# Designing an antibody Fv against an Mrr-like N-terminal domain

The target is the N-terminal domain of a bacterial Mrr-like restriction system protein: MYPAYEEIQKPFLKEIIRRGGRTRPSDRNENGLSMYDALADYFNLSKEAREMTIYENGKARFKWHNMVRWVRNDCRKNGYLVSPSRHGIWEISEYGKRICK

The starting binder is an antibody Fv with heavy and light variable domains: VH: EVQLVESGGALVQPGRSLRLSCAASGFSLSDRWTHWVRQAPGKGLEWVSGIFIIIDETGYADSVKGRFTISRDNAKNSLYLQVNSLRAEDTALYYCVKMVVRYPPDLDYPEYENYWGQGTLVTVSS VL: DIVMTQFPLSLPVTPGEPASISCRSSQSLDDPDDLIELDWYLQKPGQSPQLLIYLVSYRASGVPDRFSGSGSGTDFTLKISRVEAEDVGVYYCMQDEDFTTFGQGTRLEIK

Here is the predicted structure of the unmutated complex.
């Protein structure tokens, strides 16, 4: 079972903060985890949930990865991430840091 | 009911100034980007300026930088565009536009909607 | 600024036939780990624009499933599987990755 989109937002931003405020999604934290895996662990996703595949814009993708990409995009539009961003870099804004307190 | 209403457009001579207004009802303007988009008669859409009130950020198209200023009045839930040094090419219908994101319980992804006003006409003619 | 180029600019279509509209960006909108901020709007005669497709391929609320979007990188396509009379108007693509810019529009007409 997946968390609601609203539930992912703060853990998503906090993980970026733990990484020093910017990360590539594939960068590994101190536990060796990508952004997708760190959040999957945070929500205790089952193997089935992590491996569920969807078809998006002609490409097969894990549903969980796509959900995290939606959260990233919404955070960007809410001003919680730096925008425009450097290609492939997820960076928290000063406003994003404030809402995580 | 969600509504955006633009006003302040007029017929003016080149070099003059106007203040365009966008009043919102049914939602807050402050929590996402809100934009001014214009359309010259018989032409396509052109983004002019945007503001994200809560983070105090603004943007302008190159064609209007230094001449146009976007601003807000949170108490009136209103957005303004001060349009100075008007030129003939600024003749257009000016729209106020807001994007809204929803999370319907029956969808696996967020749903986008946007709202456009009816527009306010600026005509710059000698 | 990212320049958005549409083609064709004029598209006469026989009712019931498919239609395809292309949009090209001056630089890639693609990111393997990010959603692509490419939207499609329809402006029917005498009306304000309305959102049809957002993030390349997602239909806005109330938009019929005969409309579909696709693409990546610099090349994006809006397809109408079977054109109806109410589909007449001007179609715009729009990028929202680096501020906002519109394509110049494609006028769809019944011939």
């Amino acid at each position: 079972m997946y968390p609601a989109y609203e539930e992912i937002q703060k853990p998503f931003l906090k993980e970026i903060i733990r990484r020093g405020g910017r990360t590539r999604p594939s960068d590994r934290n101190e536990n060796g985890l990508s952004m997708y895996d760190a959040l999957a662990d945070y929500f205790n996703l089952s193997k089935e949930a992590r491996e569920m595949t969807i078809y998006e814009n002609g490409k097969a993708r894990f549903k969980w990865h796509n959900m995290v990409r939606w959260v990233r995009n919404d955070c960007r539009k809410n001003g919680y991430l730096v925008s425009p961003s450097r290609h492939g870099i997820w960076e928290i804004s000063e406003y994003g840091k404030r809402i995580c307190k | 009911e969600v509504q955006l209403v633009e006003s302040g457009g007029a017929l003016v001579q080149p070099g003059r100034s106007l203040r365009l207004s966008c009043a919102a009802s049914g939602f807050s303007l402050s929590d996402r980007w809100t934009h001014w988009v214009r359309q010259a008669p018989g032409k396509g859409l052109e983004w002019v300026s945007g503001i994200f009130i809560i983070i105090d950020e603004t943007g302008y198209a190159d064609s209007v930088k230094g001449r146009f200023t976007i601003s807000r009045d949170n108490a009136k839930n209103s957005l303004y565009l001060q349009v100075n040094s008007l030129r003939a090419e600024d003749t257009a219908l000016y729209y106020c536009v807001k994007m809204v994101v929803r999370y319907p319980p029956d969808l696996d992804y967020p749903e986008y909607e946007n709202y456009w006003g009816q527009g306010t006409l600026v005509t710059v003619s000698s | 600024d990212i320049v958005m180029t549409q083609f064709p600019l004029s598209l006469p279509v026989t009712p019931g036939e498919p239609a395809s509209i292309s949009c090209r960006s001056s630089q890639s909108l693609d990111d393997p780990d990010d959603l692509i901020e490419l939207d499609w709007y329809l402006q029917k005669p005498g009306q304000s624009p309305q959102l049809l497709i957002y993030l390349v391929s997602y239909r806005a609320s109330g938009v019929p499933d005969r409309f579909s979007g696709s693409g990546s990188g610099t090349d994006f396509t809006l397809k109408i599987s079977r054109v109806e009379a109410e589909d007449v108007g001007v179609y715009y693509c729009m990028q929202d990755e680096d501020f906002t810019t519109f394509g110049q529009g494609t006028r769809l007409e019944i011939k």

The site centres on a helical stretch of the target from Arg69 to Asn78, which exposes aromatic Trp70, polar Asn73, acidic Asp74 and basic Arg72, Arg76 and Lys77. Tyr5 and Glu6 lie on another helix, and loops contribute Pro25, Gly79 and His87.

Numbering is sequential along each chain. Binder residues are labelled heavy or light, and unlabelled residues belong to the target. Every structure and binding outcome here comes from computation, not experiment. Each variant is built on, and compared with, the template, meaning the best design so far.

## 1. Heavy Y103I

The heavy Y103I variant is predicted to bind about as tightly as the template, so it is not kept. In CDR-H3, heavy Tyr103 rests against Tyr5 and Glu6 and hydrogen-bonds to Asp74. Isoleucine keeps the packing but has no hydroxyl for the bond, which suggests that this bond is dispensable here.

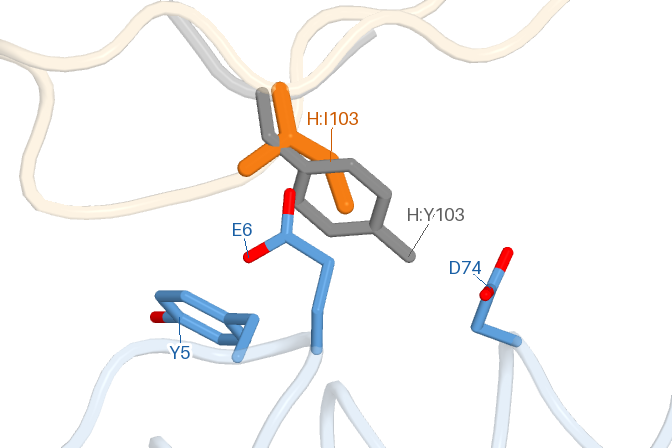
Heavy Y103I beside target Tyr5, Glu6 and Asp74, with the old side chain gray, the new one orange and target residues blue. The close-ups each come from a single predicted structure, whose polar contacts are dashed; the text follows the consensus of the predictions, so the two can differ.

## 2. Light E37Y

Light E37Y is likely a setback for binding and is dropped. Light Glu37, in CDR-L1, hydrogen-bonds to Asn73 and forms salt bridges with Arg76 and Lys77. With tyrosine, the complex cannot be modelled reliably. A bulky ring may fit poorly among these polar groups, though no dependable structure confirms this.

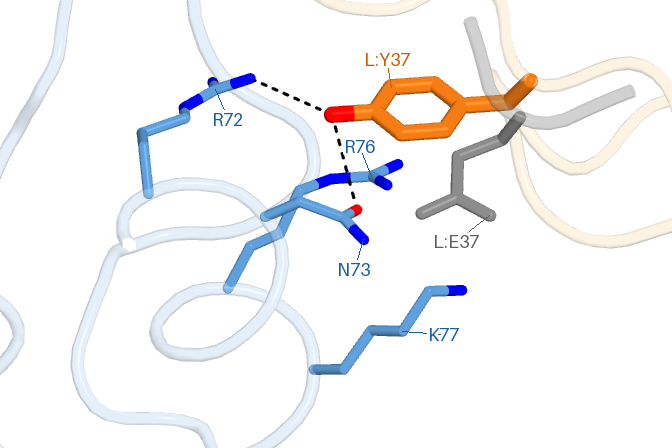
Light E37Y near target Arg72, Asn73, Arg76 and Lys77.

## 3. Light Y58N

The predicted effect of light Y58N on binding is positive, and it enters the template. Light Tyr58, in CDR-L2, lies against Glu56 and Trp70 and hydrogen-bonds to the latter. The smaller asparagine retains only the Trp70 packing, and heavy Ile55 loses touch with Gly79. These losses do not explain the gain.

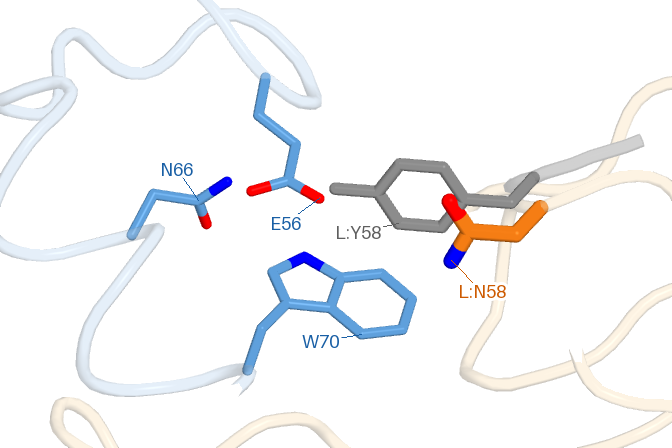
Light Y58N with target Glu56, Asn66 and Trp70.

## 4. Heavy P110H

Once heavy P110H is in the sequence, affinity is expected to be about the same, and the template stands. Histidine meets Tyr5 and Trp70 just as the CDR-H3 proline does, although heavy Tyr103 slips off Tyr5. Either ring seems able to cover this aromatic surface.

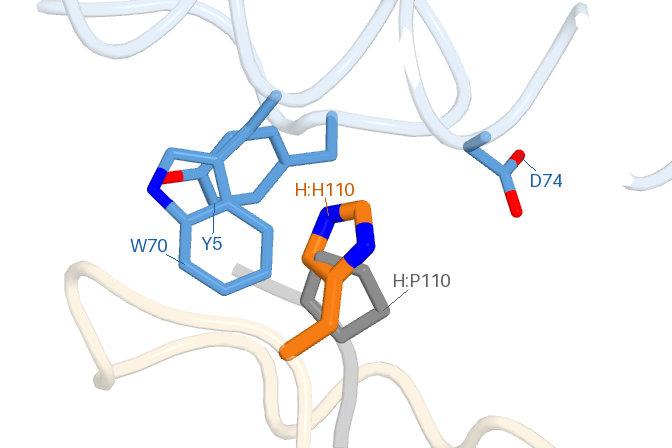
Heavy P110H with target Tyr5, Trp70 and Asp74.

## 5. Heavy Y103G and Y109W

My prediction is that heavy Y103G with heavy Y109W greatly weakens binding, so both are discarded. In the template's CDR-H3, heavy Tyr103 contacts Tyr5, Glu6 and Asp74, and heavy Tyr109 lies against Trp70. The variant yields no trustworthy arrangement. Glycine removes packing and loosens the loop, while tryptophan adds bulk; either could be responsible.

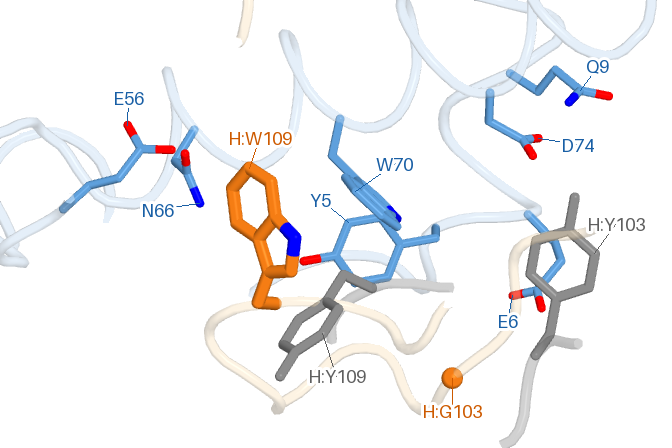
Heavy Y103G and Y109W near target Tyr5, Glu6, Trp70 and Asp74.

## 6. Heavy R32K and light D34S

Following heavy R32K and light D34S, the binder is predicted to hold the target about as tightly as before, and neither is kept. In CDR-H1, heavy Arg32 pairs with Asp74 and hydrogen-bonds to Asn78, whereas lysine only grazes Asn78. In CDR-L1, serine gives up light Asp34's salt bridge to Arg72 and hydrogen bond to Trp90, but bonds to Arg69 through its backbone. Heavy Asp108 also parts from Lys63. These salt bridges appear to matter less than one might expect.

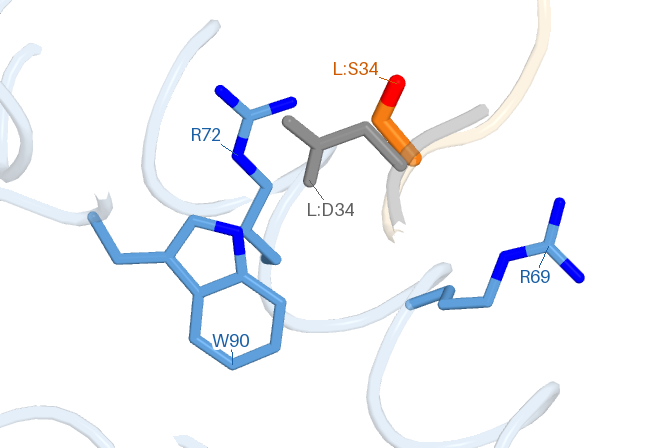
Light D34S with target Arg69, Arg72 and Trp90.

## 7. Heavy Y103R and light D33K

The variant with heavy Y103R and light D33K is predicted to bind far less tightly and is set aside. Light Asp33, in CDR-L1, sits against Pro25 and hydrogen-bonds to Tyr36, while heavy Tyr103 spans Tyr5, Glu6 and Asp74. No credible complex emerges for the variant. Reversing a charge near Arg69 may cause repulsion, but the arginine replacing the tyrosine could equally be at fault.

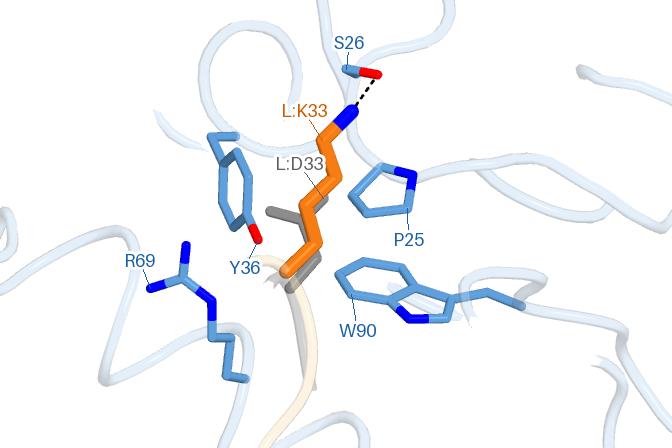
Light D33K near target Pro25, Tyr36, Arg69 and Trp90.

## 8. Heavy Y109P

Heavy Y109P is likely an improvement in binding and is carried forward. The CDR-H3 tyrosine reaches only Trp70, whereas proline nestles against both Trp70 and Tyr5. Proline stacks well on aromatic rings and restricts the backbone, which may steady the loop. The gain comes despite the loss of the salt bridge between heavy Asp108 and Lys63.

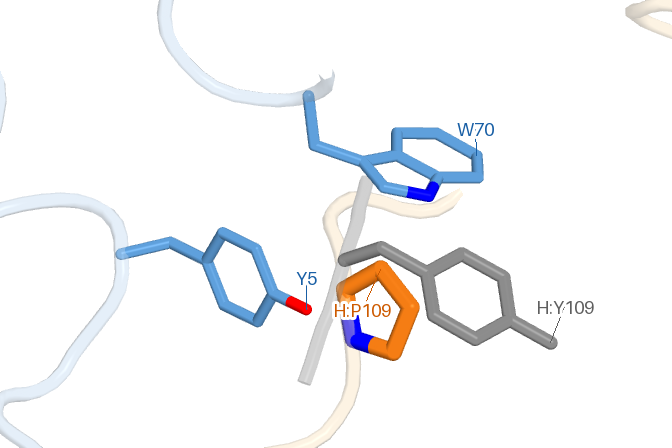
Heavy Y109P with target Tyr5 and Trp70.

## 9. Heavy F52R and light S57N

The computed effect of heavy F52R with light S57N on binding is strongly negative, and the template stands. Heavy Phe52, in CDR-H2, covers Lys77, Asn78 and Gly79, but arginine keeps only Gly79. Heavy Met99 and heavy Tyr112 also leave Lys77, and heavy Arg32 loses its bond to Asn78. Light position 57, in CDR-L2, only brushes the target either way. Positive charge beside Lys77 is the likelier cause, though it is not tested alone.

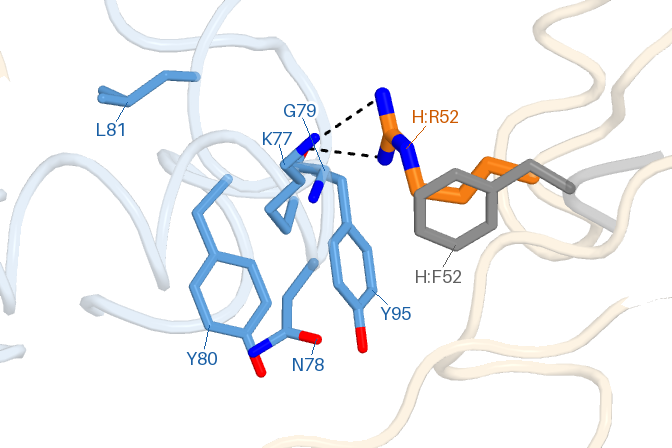
Heavy F52R near target Lys77, Asn78, Gly79 and Tyr95.

## 10. Heavy I55F and light L35N

Once heavy I55F and light L35N are in the sequence, predicted affinity is much lower, so neither stays. Heavy Ile55, in CDR-H2, leans on Tyr95, and light Leu35, in CDR-L1, fits against Arg69, Trp70 and Asn73. The variant cannot be placed with confidence. Phenylalanine may crowd Tyr95, or polar asparagine may be a poor substitute for leucine's nonpolar surface.

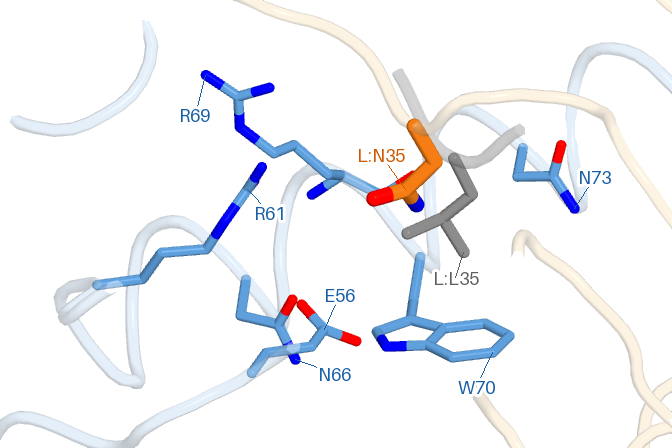
Light L35N near target Arg69, Trp70 and Asn73.

## 11. Light D31Y and E37N

My prediction is that light D31Y with light E37N strengthens binding, and both CDR-L1 mutations join the template. Asparagine replaces light Glu37's salt bridges with hydrogen bonds to Asn73, Arg76 and Lys77. Light Asp31 touches His87 and bonds to the Gly88 backbone, while the tyrosine finds no consistent partner in this model. Hydrogen bonds from heavy Tyr112 to Asn73 and from the light Pro32 backbone to Arg61 also go.

The mutations share the credit. Set beside variant 2, the result suggests that a compact polar side chain matters more than charge at light position 37.

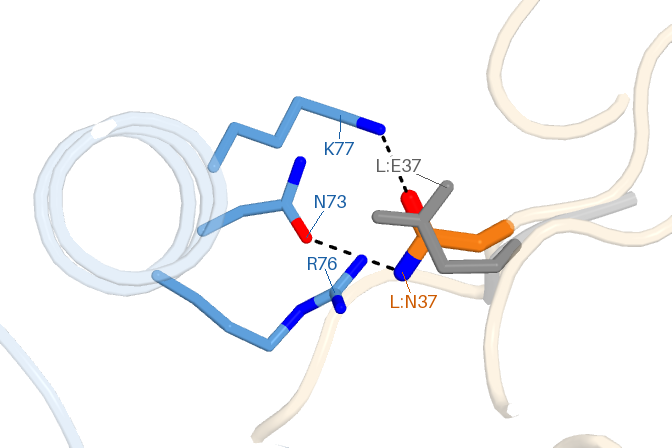
Light E37N with target Asn73, Arg76 and Lys77.

## 12. Heavy E57K and light D34E

Following heavy E57K and light D34E, the binder is expected to bind more tightly, and this becomes the template. In CDR-H2, heavy Glu57 has no lasting contact, whereas lysine donates a hydrogen bond to the Ser83 backbone. At light position 34, the longer glutamate keeps the Arg72 salt bridge and the backbone bond to Arg69, and trades a hydrogen bond to Trp90 for one to His87. The light Gly71 backbone lets go of Asn57. Either new bond to the target's loop could account for the gain.

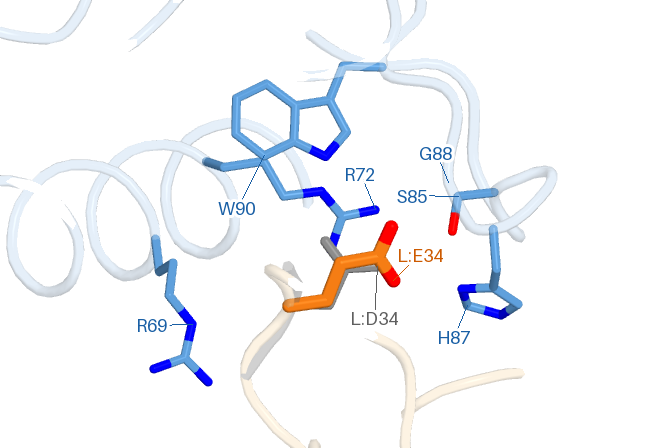
Light D34E with target Arg69, Arg72, His87 and Trp90.

## 13. Heavy V101Y and light D96E

The variant with heavy V101Y and light D96E is predicted to bind less tightly and is dropped. In CDR-H3, heavy Val101 just skims Asp74, while tyrosine presses against Trp70, Asp74 and Lys77 and hydrogen-bonds to Asn73. In CDR-L3, glutamate preserves light Asp96's links to Arg76 and Lys77.

Elsewhere, heavy Tyr103 gains Tyr5 and light Gly71 regains Asn57, but heavy Leu107 leaves Ala4, heavy Pro109 leaves Tyr5 and light Asn37 loses Arg76. The added bulk may displace useful neighbours, although neither mutation is isolated.

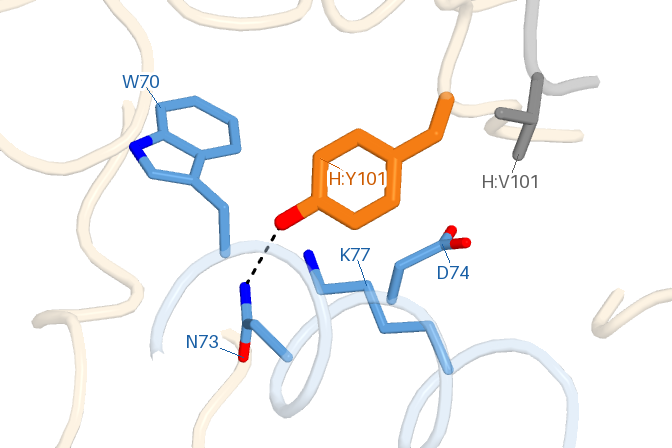
Heavy V101Y with target Trp70, Asn73, Asp74 and Lys77.

## 14. Heavy F52L

Heavy F52L is likely a wash for binding and is not adopted. Leucine keeps phenylalanine's contact with Asn78 but misses Gly79. Other contacts shift both ways: heavy Arg32 regains its Asp74 salt bridge, for instance, while heavy Pro109 leaves Tyr5. Taken with variant 9, this suggests that a nonpolar side chain suffices here, aromatic or not.

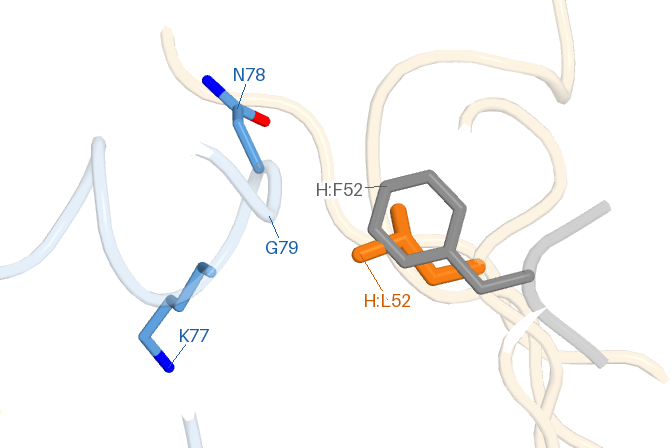
Heavy F52L near target Lys77, Asn78 and Gly79.

## 15. Heavy D106G and L107N

The predicted effect of heavy D106G with heavy L107N on binding is neutral, leaving the template unchanged. In CDR-H3, glycine replaces an aspartate with no regular partner and comes just within reach of Ala4. Asparagine exchanges leucine's contact with Ala4 for hydrogen bonds to the backbone of Tyr2 and Pro3. Such bonds at an exposed chain end may gain little over bonds to water.

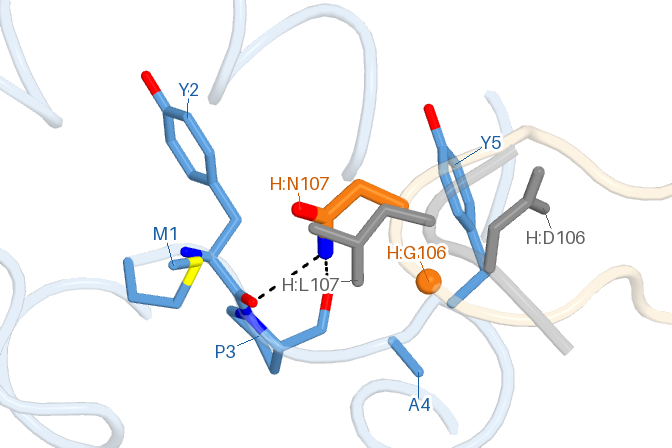
Heavy D106G and L107N beside target Tyr2, Pro3 and Ala4.

## 16. Heavy Y112E

Once heavy Y112E is in the sequence, modelled affinity is lower, and the mutation is discarded. Heavy Tyr112, in CDR-H3, hydrogen-bonds to Asp74 and lies along Lys77, but glutamate makes no stable contact. Heavy Pro104 gains Tyr5 and Trp70, while heavy Tyr103 loses Glu6 and its Asp74 bond, and heavy Arg32 loses Asn78. Removing the ring and bringing negative charge near Asp74 plausibly shifts the interface.

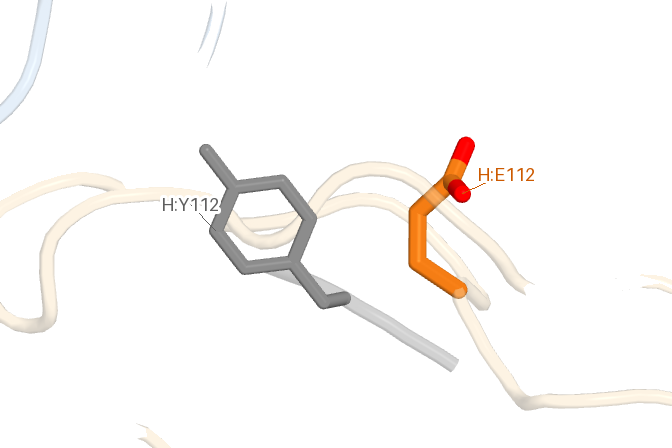
Heavy Y112E, with the old binder laid onto the new pose and no target residue near enough to draw.

## 17. Light L35P

My prediction is that light L35P greatly weakens binding, so the leucine stays. It sits against Arg69, Trp70 and Asn73, and with proline no convincing complex forms. Proline has less reach and may distort CDR-L1. This single mutation points to the leucine's importance and makes its loss a plausible cause in variant 10 too.

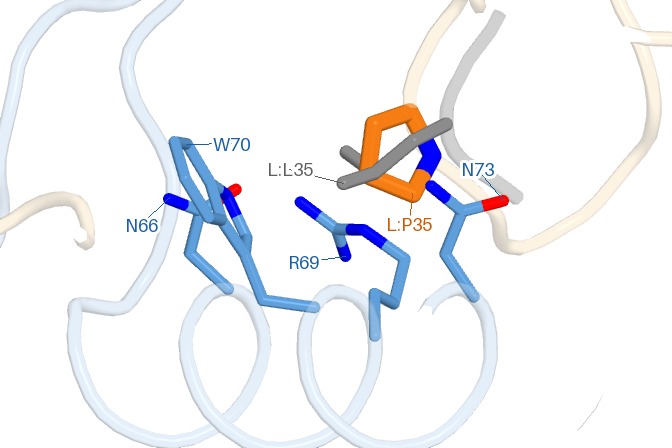
Light L35P near target Asn66, Arg69, Trp70 and Asn73.

## The resulting design

The best design is variant 12, which carries heavy E57K and Y109P with light D31Y, D34E, E37N and Y58N. It is predicted to bind far better than the starting antibody. Its interface is modelled with confidence, and in this final model light Tyr31 does settle against His87.

Its sequence is: VH: EVQLVESGGALVQPGRSLRLSCAASGFSLSDRWTHWVRQAPGKGLEWVSGIFIIIDKTGYADSVKGRFTISRDNAKNSLYLQVNSLRAEDTALYYCVKMVVRYPPDLDPPEYENYWGQGTLVTVSS VL: DIVMTQFPLSLPVTPGEPASISCRSSQSLDYPDELINLDWYLQKPGQSPQLLIYLVSNRASGVPDRFSGSGSGTDFTLKISRVEAEDVGVYYCMQDEDFTTFGQGTRLEIK

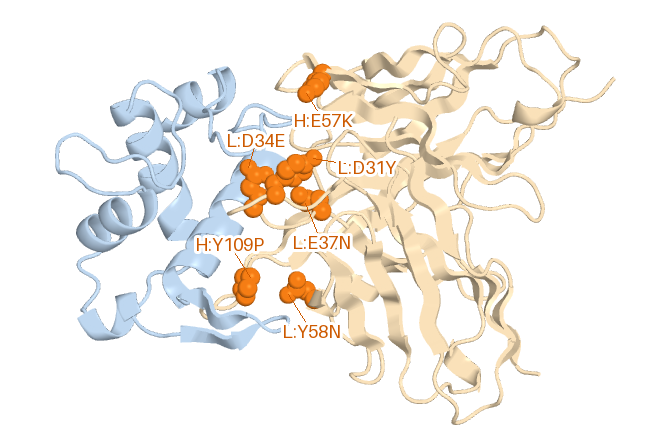
The final complex, with the target pale blue, the binder pale orange and the side chains that differ from the start as orange spheres.

## What this target wants from a binder

The predictions favor close nonpolar cover over Trp70 and Tyr5: leucine at light 35, proline at heavy 109, and proline or histidine at heavy 110. At the edge of Trp70, light 58 does better with asparagine than tyrosine. Heavy 103 accepts tyrosine or isoleucine, heavy 52 accepts phenylalanine or leucine, and heavy 112 prefers tyrosine between Asp74 and Lys77.

Around the polar residues, the predictions favor asparagine at light 37 facing Asn73, Arg76 and Lys77, glutamate at light 34 facing Arg72 and His87, and lysine at heavy 57 reaching Ser83. Each of these is supported only as part of a pair.

They argue against tyrosine at light 37, proline at light 35 and glutamate at heavy 112. Less certainly, since the evidence comes from paired mutations, they discourage positive charge at heavy 52 or light 33, glycine or arginine at heavy 103, and extra bulk at heavy 101.